The target was a DUF3223 domain-containing protein from Stenotrophomonas, or possibly one domain of it, and the binder was a 63-residue minibinder.

Target sequence: MIVIRFERIREDEDLGWLVDEYFDYIHDVADRMPPELRDFAVRSEHYQLQGKYSLHDSRMRSFAIRKEPTEGEGVSNATSVDVIFLDQLFEHEFSLHYGGVSSFVVTEGDLPTRRATDVLMHEISVLSKCNFRHVVRFDGGGGYAVEFSSFNRKLDLTVGN

Starting binder: SMTAKELLEKLIEFFRTGKGTVELLDADVDELIVRYDYDPNTVGIPIKSKDLPEPVEVIVPRR

The two are predicted to dock like this:
């Protein structure tokens, strides 16, 4: 069973989220990421306490799993996952698209009063040349982990979605 | 692999109890969406599969 936990980001009772080890790692492995993932992973704006580009304190609105047709009659089907977050002010949607997905695992929190899909923090890892992991932890102990080979992100206004 | 019906039953139990971990790539579905923008006590699960005559959406109680 896959455990949804961080390998490098730490939570300290007094100091909050300790991210220095993580960003040292990210800078060390950035050249092994596709450009879209690298640009996302290295930018502090996606981790900071406020801002429309940050996953911190955003809320997951939905996730979608789709089987993507290949152009030929390939033996394997490509799988994609799209996750949509609402920012802290509910003014924008931040969408993450994971392509070539080999694993997607979701856990609910174990606290009965928690209904939140509010994001606490998230972490990216390089697993191999063409395989990456994104772990997202929610308030209340839930989260998801996804393993994928391609990545895109998009920011939109929340009107009409 | 799991049928669309079996996956849906597993997700209903997962959301009803708030326990466990769900591995979502084991099912033979074309599209599965989980929506959290309903009230805090429910999720919506629209699903499409070749095994279903029409796409369905299930509203599931959440612990």
């Amino acid at each position: 069973m896959i455990v949804i936990r961080f390998e490098r980001i730490r939570e300290d009772e007094d100091l909050g989220w300790l991210v220095d080890e993580y960003f040292d790692y990210i800078h060390d492995v950035a050249d092994r990421m596709p450009p879209e993932l690298r640009d996302f992973a290295v930018r502090s704006e996606h981790y900071q306490l406020q801002g429309k580009y940050s996953l911190h304190d955003s809320r997951m609105r939905s996730f979608a799993i789709r089987k993507e047709p290949t152009e030929g009659e390939g033996v394997s089907n490509a799988t994609s996952v799209d996750v949509i977050f609402l920012d802290q002010l509910f003014e924008h949607e931040f969408s993450l698209h994971y392509g070539g997905v080999s694993s997607f695992v979701v856990t609910e929190g174990d606290l009965p009063t928690r209904r939140a899909t509010d994001v606490l923090m998230h972490e990216i890892s390089v697993l191999s040349k063409c395989n990456f992991r994104h772990v997202v932890r929610f308030d209340g102990g839930g989260g998801y982990a996804v393993e994928f080979s391609s990545f895109n992100r998009k920011l939109d206004l929340t009107v009409g979605n | 692999s799991m049928t669309a019906k079996e996956l849906l039953e597993k997700l209903i139990e997962f959301f009803r109890t708030g326990k466990g971990t769900v591995e979502l790539l084991d099912a033979d579905v074309d599209e599965l969406i989980v929506r959290y923008d309903y009230d805090p006590n429910t999720v919506g699960i629209p699903i499409k599969s070749k095994d279903l005559p029409e796409p369905v959406e299930v509203i599931v109680p959440r612990r």

The site centred on two target strands, Arg59 to Lys67 and Ser102 to Thr107, and the adjoining loops. The binder's first strand and the loop after it made backbone hydrogen bonds with the target's Val106 and Phe104, while its second strand paired along the stretch from Arg61 to Lys67. Its first helix lay near the target's Glu108.

All structures and outcomes here were computed, not measured, so any effect on binding is at best a reasonable guess.

## G18V

G18V underperformed the starting design in silico by a wide margin. The binder's Gly18 had sat in a loop, just grazing the target's Glu108 and Gly109, and the mutant could not be placed reliably. The loop may have needed a backbone conformation that is easy for glycine but strained for valine.

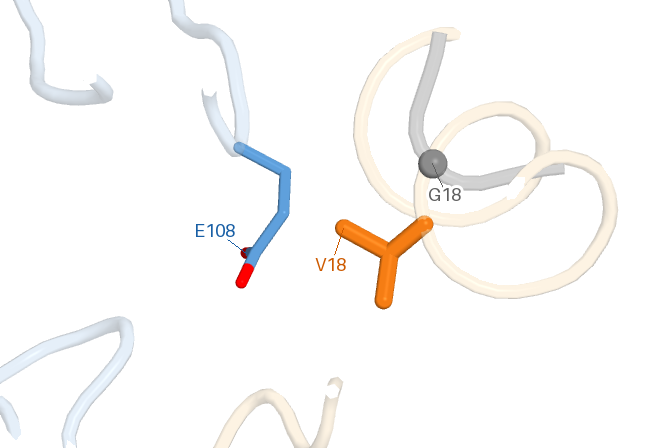
G18V beside the target's Glu108, with the old side chain in gray, the new one in orange and target residues in blue. These views use one predicted model apiece and draw its polar contacts as dashes; the text counts only contacts that most of the models share.

## V34I and Y36F

Together, V34I and Y36F underperformed in silico. In the binder's second strand, Val34 had rested on the target's Phe63, and Tyr36 against Met60, Arg61, Phe63 and Thr117. Adding a carbon to one and removing a hydroxyl from the other left no trustworthy complex. The fit here may have been tight, though neither mutation could be singled out.

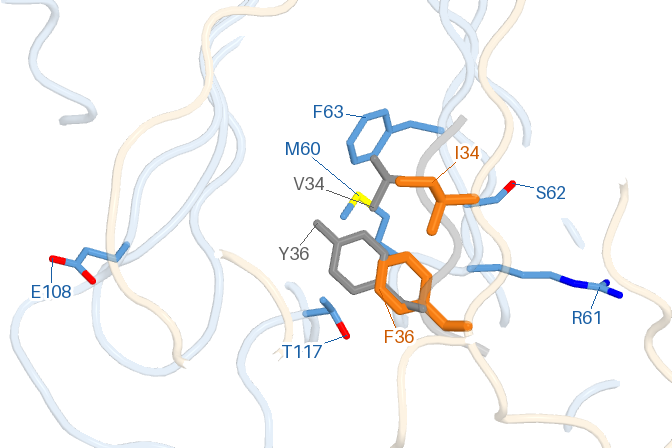
V34I and Y36F with the target's Met60 to Phe63, Glu108 and Thr117.

## F15N and R62L

The design carrying F15N and R62L also underperformed in silico. Both binder residues had engaged the target's Glu108, Phe15 by packing from the helix and Arg62 through a salt bridge from the tail. The mutations removed the ring and the charge at once, which could explain why the binding mode became uncertain.

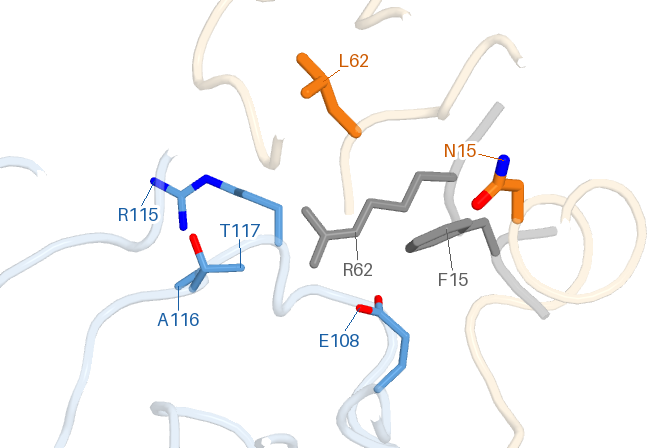
F15N and R62L, laid onto the earlier design's pose, near the target's Glu108 and Arg115 to Thr117.

## V29W and E31W

With V29W and E31W, the design heavily underperformed in silico. The binder's loop residue Val29 had only brushed the target's Lys67, but Glu31, in the second strand, had formed a salt bridge with Arg66. No dependable pose emerged. Tryptophan cannot supply that charge, and the bulky rings may also have crowded this end of the strand.

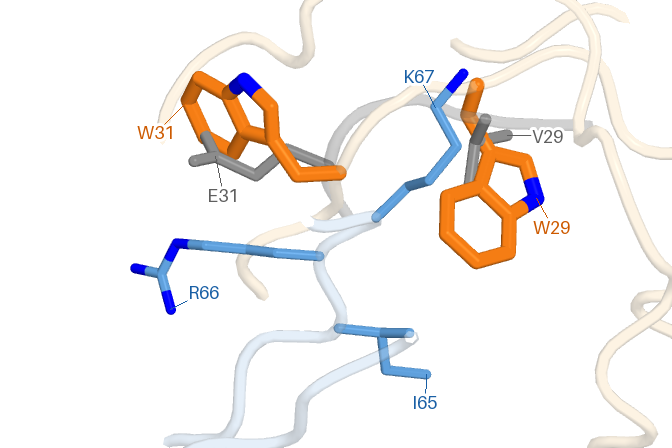
V29W and E31W next to the target's Ile65, Arg66 and Lys67.

## F15D and R35L

F15D combined with R35L underperformed severely in silico. Aspartate put a negative charge where the binder's Phe15 had packed against the target's acidic Glu108. Leucine, meanwhile, removed the second strand's Arg35 from beside the like-charged target Arg61. The former seemed the likelier liability, but without a reliable complex that remained a guess.

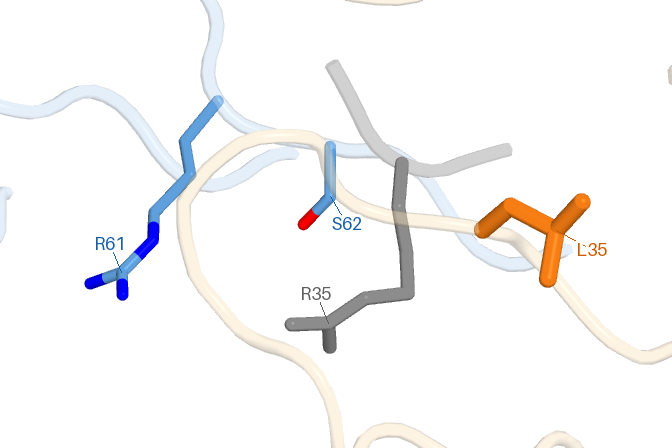
R35L near the target's Arg61 and Ser62.

## L32W and I33D

Introducing L32W and I33D made the design underperform badly in silico. The binder's Leu32 had paired through its backbone with the target's Ile65, and Ile33 had packed on Ala64. The mutant's placement was uncertain. Aspartate is a poor strand former and tryptophan demands much more room, so either could have upset the pairing.

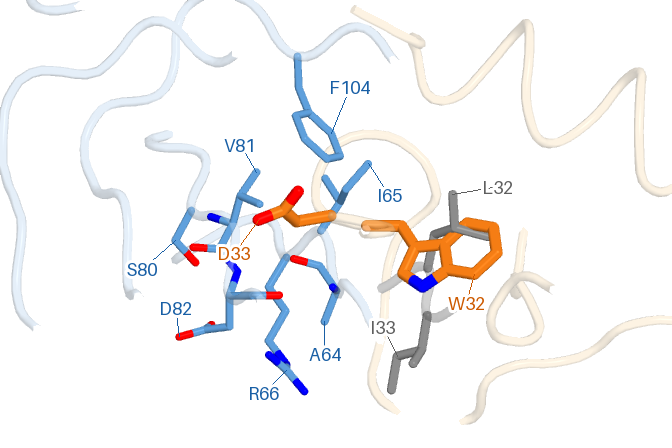
L32W and I33D, laid onto the earlier design's pose, with target residues including Ala64, Ile65, Arg66 and Phe104.

## F14Y and Y36I

The F14Y and Y36I design underperformed in silico. In the binder's helix, Phe14 had lain against the target's Val106, Thr107 and Glu108, where a hydroxyl would need extra space. Isoleucine at 36 removed the ring that had reached from the target's Met60 to Thr117. With no credible pose, their effects could not be separated.

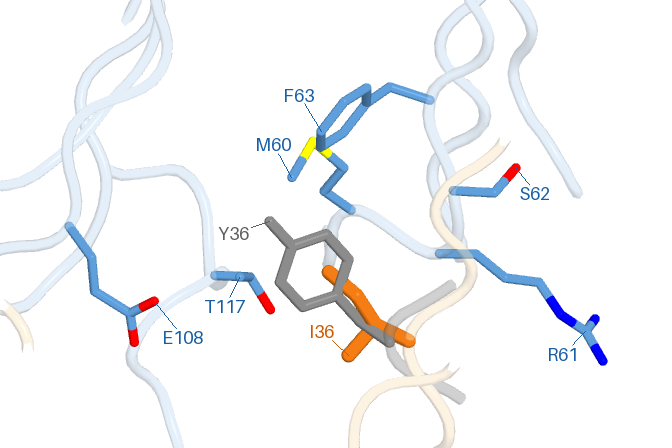
Y36I facing the target's Met60 to Phe63, Glu108 and Thr117.

## D30R

On its own, D30R underperformed in silico, so the starting sequence remained the best design so far. The binder's Asp30 had made a backbone hydrogen bond with the target's Lys67, and the mutant found no convincing placement. Arginine could in principle keep that bond, but its positive charge probably sat poorly near the target's Arg66 and Lys67.

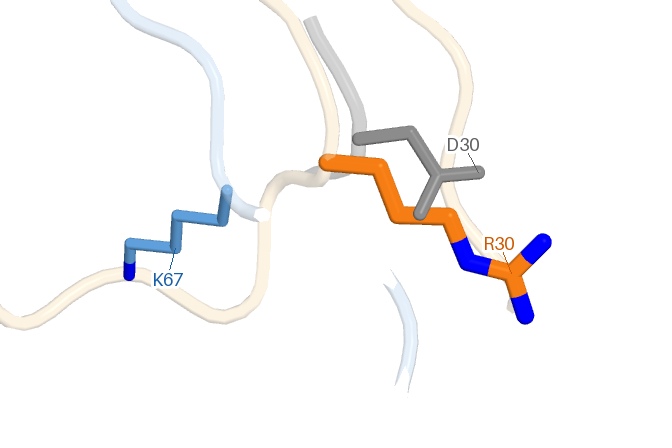
D30R beside the target's Lys67.

## F14I and V29I

F14I with V29I outperformed the starting design in silico by a wide margin, and both were carried forward. The binder's Ile14 kept the packing on the target's Glu108 but gave up Val106 and Thr107, while Ile29 only skimmed Ile65 and Lys67.

Elsewhere, the binder's Gly18 and Gly20 gained backbone hydrogen bonds to the target's Asp110 and Thr107, respectively, and its Glu23 bonded to Ser103. The binder's Thr21 and Leu24 lost their packing on Val105 and Phe63. A smaller residue at 14 may have let the glycine loop settle against the target, although Ile29 could have contributed.

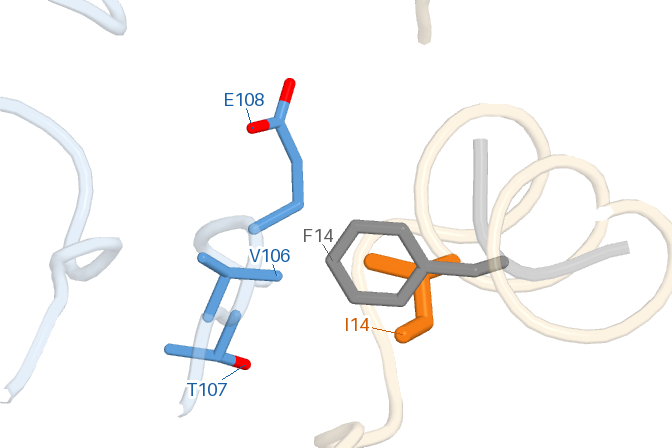
F14I with the target's Val106, Thr107 and Glu108.

## R35F

R35F outperformed the best design so far in silico and was kept. The binder's Arg35 had stood close to the target's Arg61, whereas Phe35 packed on Ser62, so the gain plausibly came from trading repulsion for a neutral contact. The binder's Leu24 also regained the target's Phe63, and its Gly20 switched its hydrogen bond from Thr107 to the Glu108 backbone.

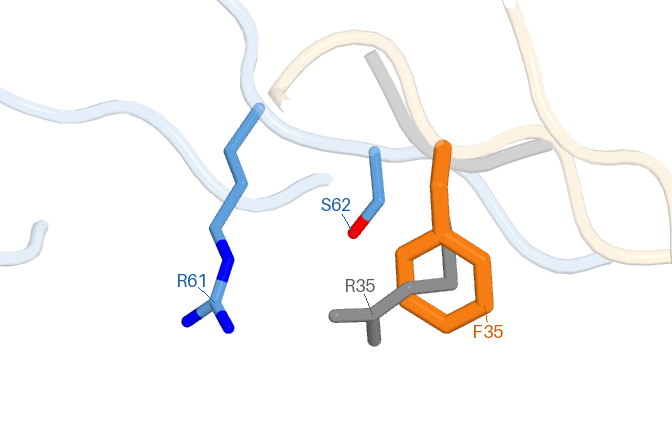
R35F against the target's Arg61 and Ser62.

## E23F and R63N

Adding E23F and R63N produced a design that greatly underperformed in silico. In the binder's first strand, Glu23 had packed on the target's Ser103 and Val105 and hydrogen-bonded to Ser103 and the Phe104 backbone. The binder's terminal Arg63 had bonded to the target's Asp110 backbone. Phenylalanine has no polar side-chain atoms and asparagine has a shorter reach, so either may explain the lack of a reliable pose.

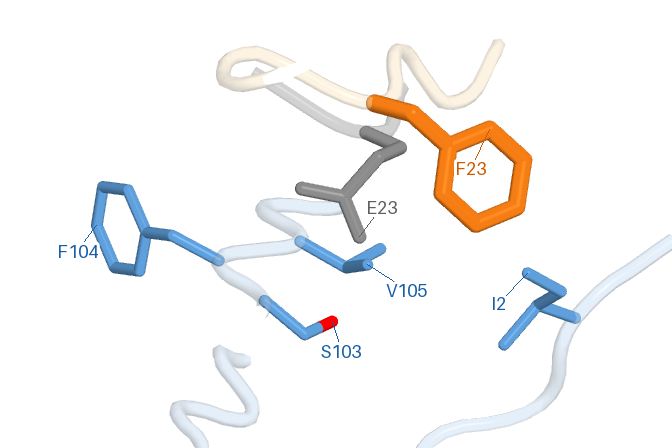
E23F near the target's Ile2 and Ser103 to Val105.

## I14M and Y36F

I14M paired with Y36F underperformed the best design so far in silico. The binder's Phe36 retained the tyrosine's contacts. Its Met14 reached the target's Val106 and Thr107 again, as Phe14 had, and its Gly20 lost the backbone bond to Glu108. This fitted the idea that a longer residue at 14 held the loop away, though the missing hydroxyl at 36 could also have mattered.

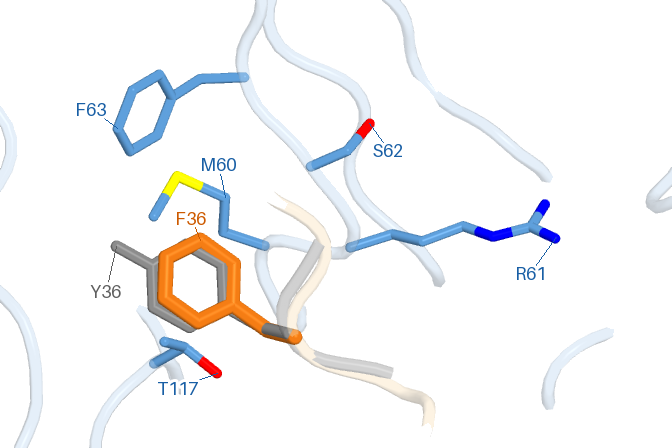
Y36F with the target's Met60 to Phe63 and Thr117.

## D39E and P46Y

The design with D39E and P46Y strongly outperformed its parent in silico and became the best design so far. Neither binder position, 39 in a loop or 46 in the third strand, touched the target consistently before or after.

Instead, the binder's Tyr38 now packed on the target's Arg59 and hydrogen-bonded to Thr117 and the Met60 backbone. The binder's Leu25 lost contact with the target's Lys67 and Ser102, and its Asp37 with Arg61. One or both mutations presumably repositioned the loop carrying Tyr38, but the contacts did not show how.

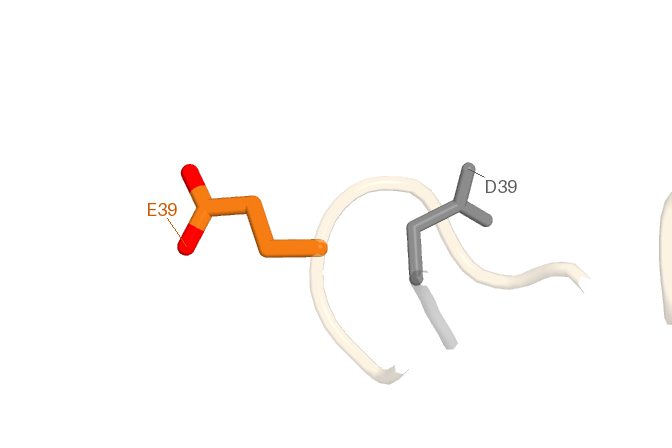
D39E, with no target residue close enough to be drawn.

## G20N and L24K

G20N and L24K together underperformed the best design so far by a large margin in silico. The binder's Leu24 had nestled among the target's Phe63, Ile65, Phe104 and Val106, whereas Lys24 scarcely reached Phe104 and lost the backbone bond to it. A charged residue was probably ill suited to that hydrophobic patch. The binder's Asn20 also lost glycine's bond to the target's Glu108, so the damage may have been shared.

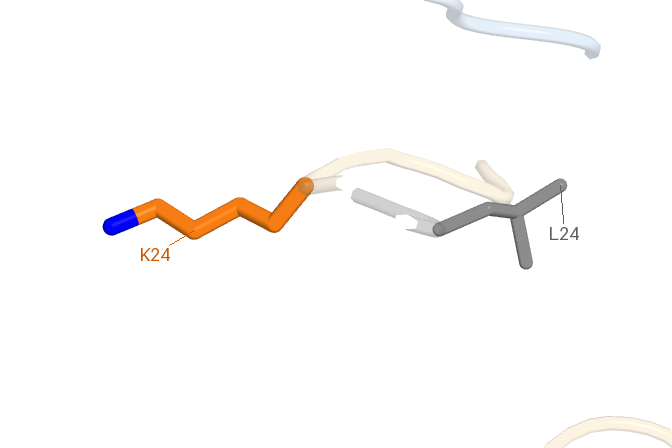
L24K, with the old binder laid onto the new pose and no target residue near enough to be drawn.

## V34R

The single mutation V34R sharply underperformed in silico. The binder's Val34 had both paired with and packed on the target's Phe63. With arginine, the binder adopted a different pose, in which Arg34 lay on the target's Met1 and Val105 and bonded to the Ile2 backbone. The original site apparently could not accommodate a long, charged side chain.

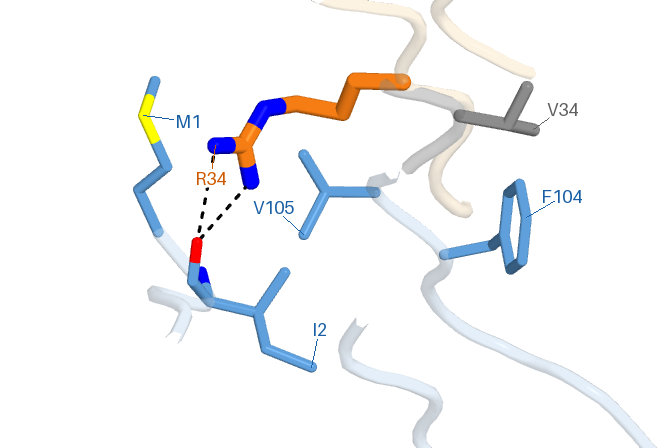
V34R near the target's Met1, Ile2, Phe104 and Val105, with the old binder laid onto the new pose.

## I14T and D37Q

I14T with D37Q roughly matched the best design so far in silico and was not carried forward. The binder's Thr14 packed on the target's Glu108 as isoleucine had, suggesting that a compact, branched shape mattered more than hydrophobicity. Neither residue at binder position 37 made a lasting contact. Other changes may have offset one another, with the binder's Asp28 gaining a salt bridge to the target's Lys67 as its Ala27 lost a hydrogen bond there.

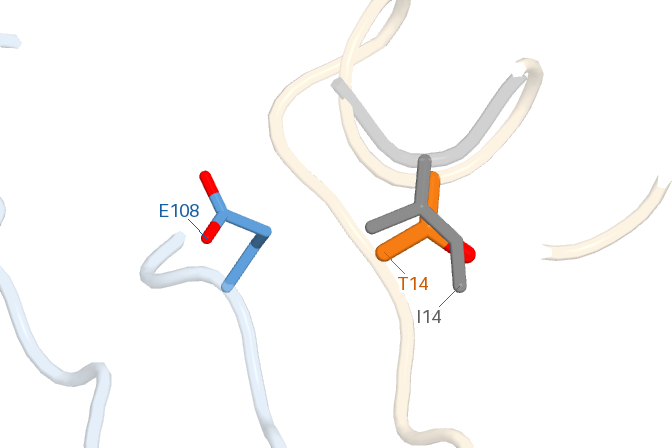
I14T next to the target's Glu108.

## G20T and Y36A

In silico, the G20T and Y36A design underperformed by a long way. The binder's Ala36 kept the backbone bond to the target's Arg61 but lost all the ring's packing, and neighbouring Tyr38 let go of the target's Arg59 and Met60. The binder's Thr20 bonded to the target's Thr107 in place of Glu108. Both regions changed, so neither mutation could take all the blame.

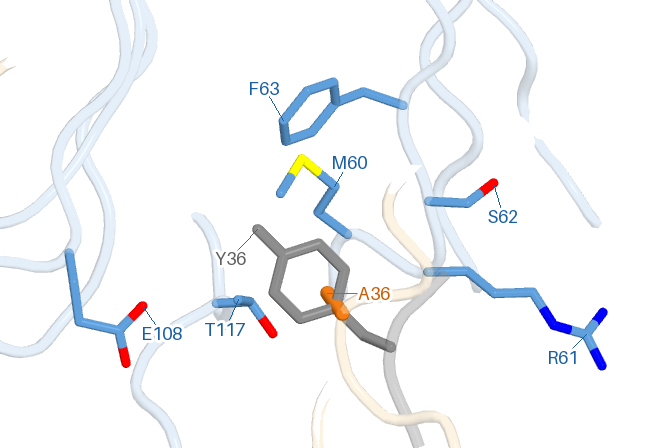
Y36A with the target's Met60 to Phe63, Glu108 and Thr117.

## What the predictions favored

The best design overall carried F14I, V29I, R35F, D39E and P46Y. It far outperformed the start in silico, with a confidently predicted interface.

Final binder: SMTAKELLEKLIEIFRTGKGTVELLDADIDELIVFYDYEPNTVGIYIKSKDLPEPVEVIVPRR

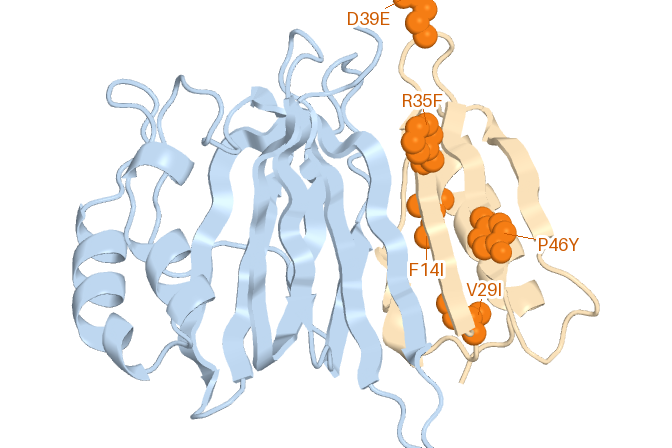
The final complex, with the target in pale blue, the binder in pale orange and side chains that differ from the start as orange spheres.

The predictions favored backbone pairing along both target strands, supported by hydrophobic side chains. The binder's Leu24 covered the patch around the target's Phe63 and Phe104, with Val34 also on Phe63 and Tyr36 reaching from Met60 to Thr117. Phenylalanine at binder position 35 did better than arginine beside the target's Arg61, and the binder's Tyr38 extended the interface to Arg59.

Near the target's Glu108, the favored binders had a compact, branched residue at 14, phenylalanine at 15 and glycines at 18 and 20. Polar contacts came from the binder's Glu23, Glu31 and Arg62, partnering the target's Ser103, Arg66 and Glu108, respectively.

The clearest things to avoid, each tested alone, were valine at binder position 18 and arginine at 30 or 34. Paired mutations argued more tentatively against a charge at 24, losing the ring at 15 or 36, and tryptophans near the start of the binder's second strand.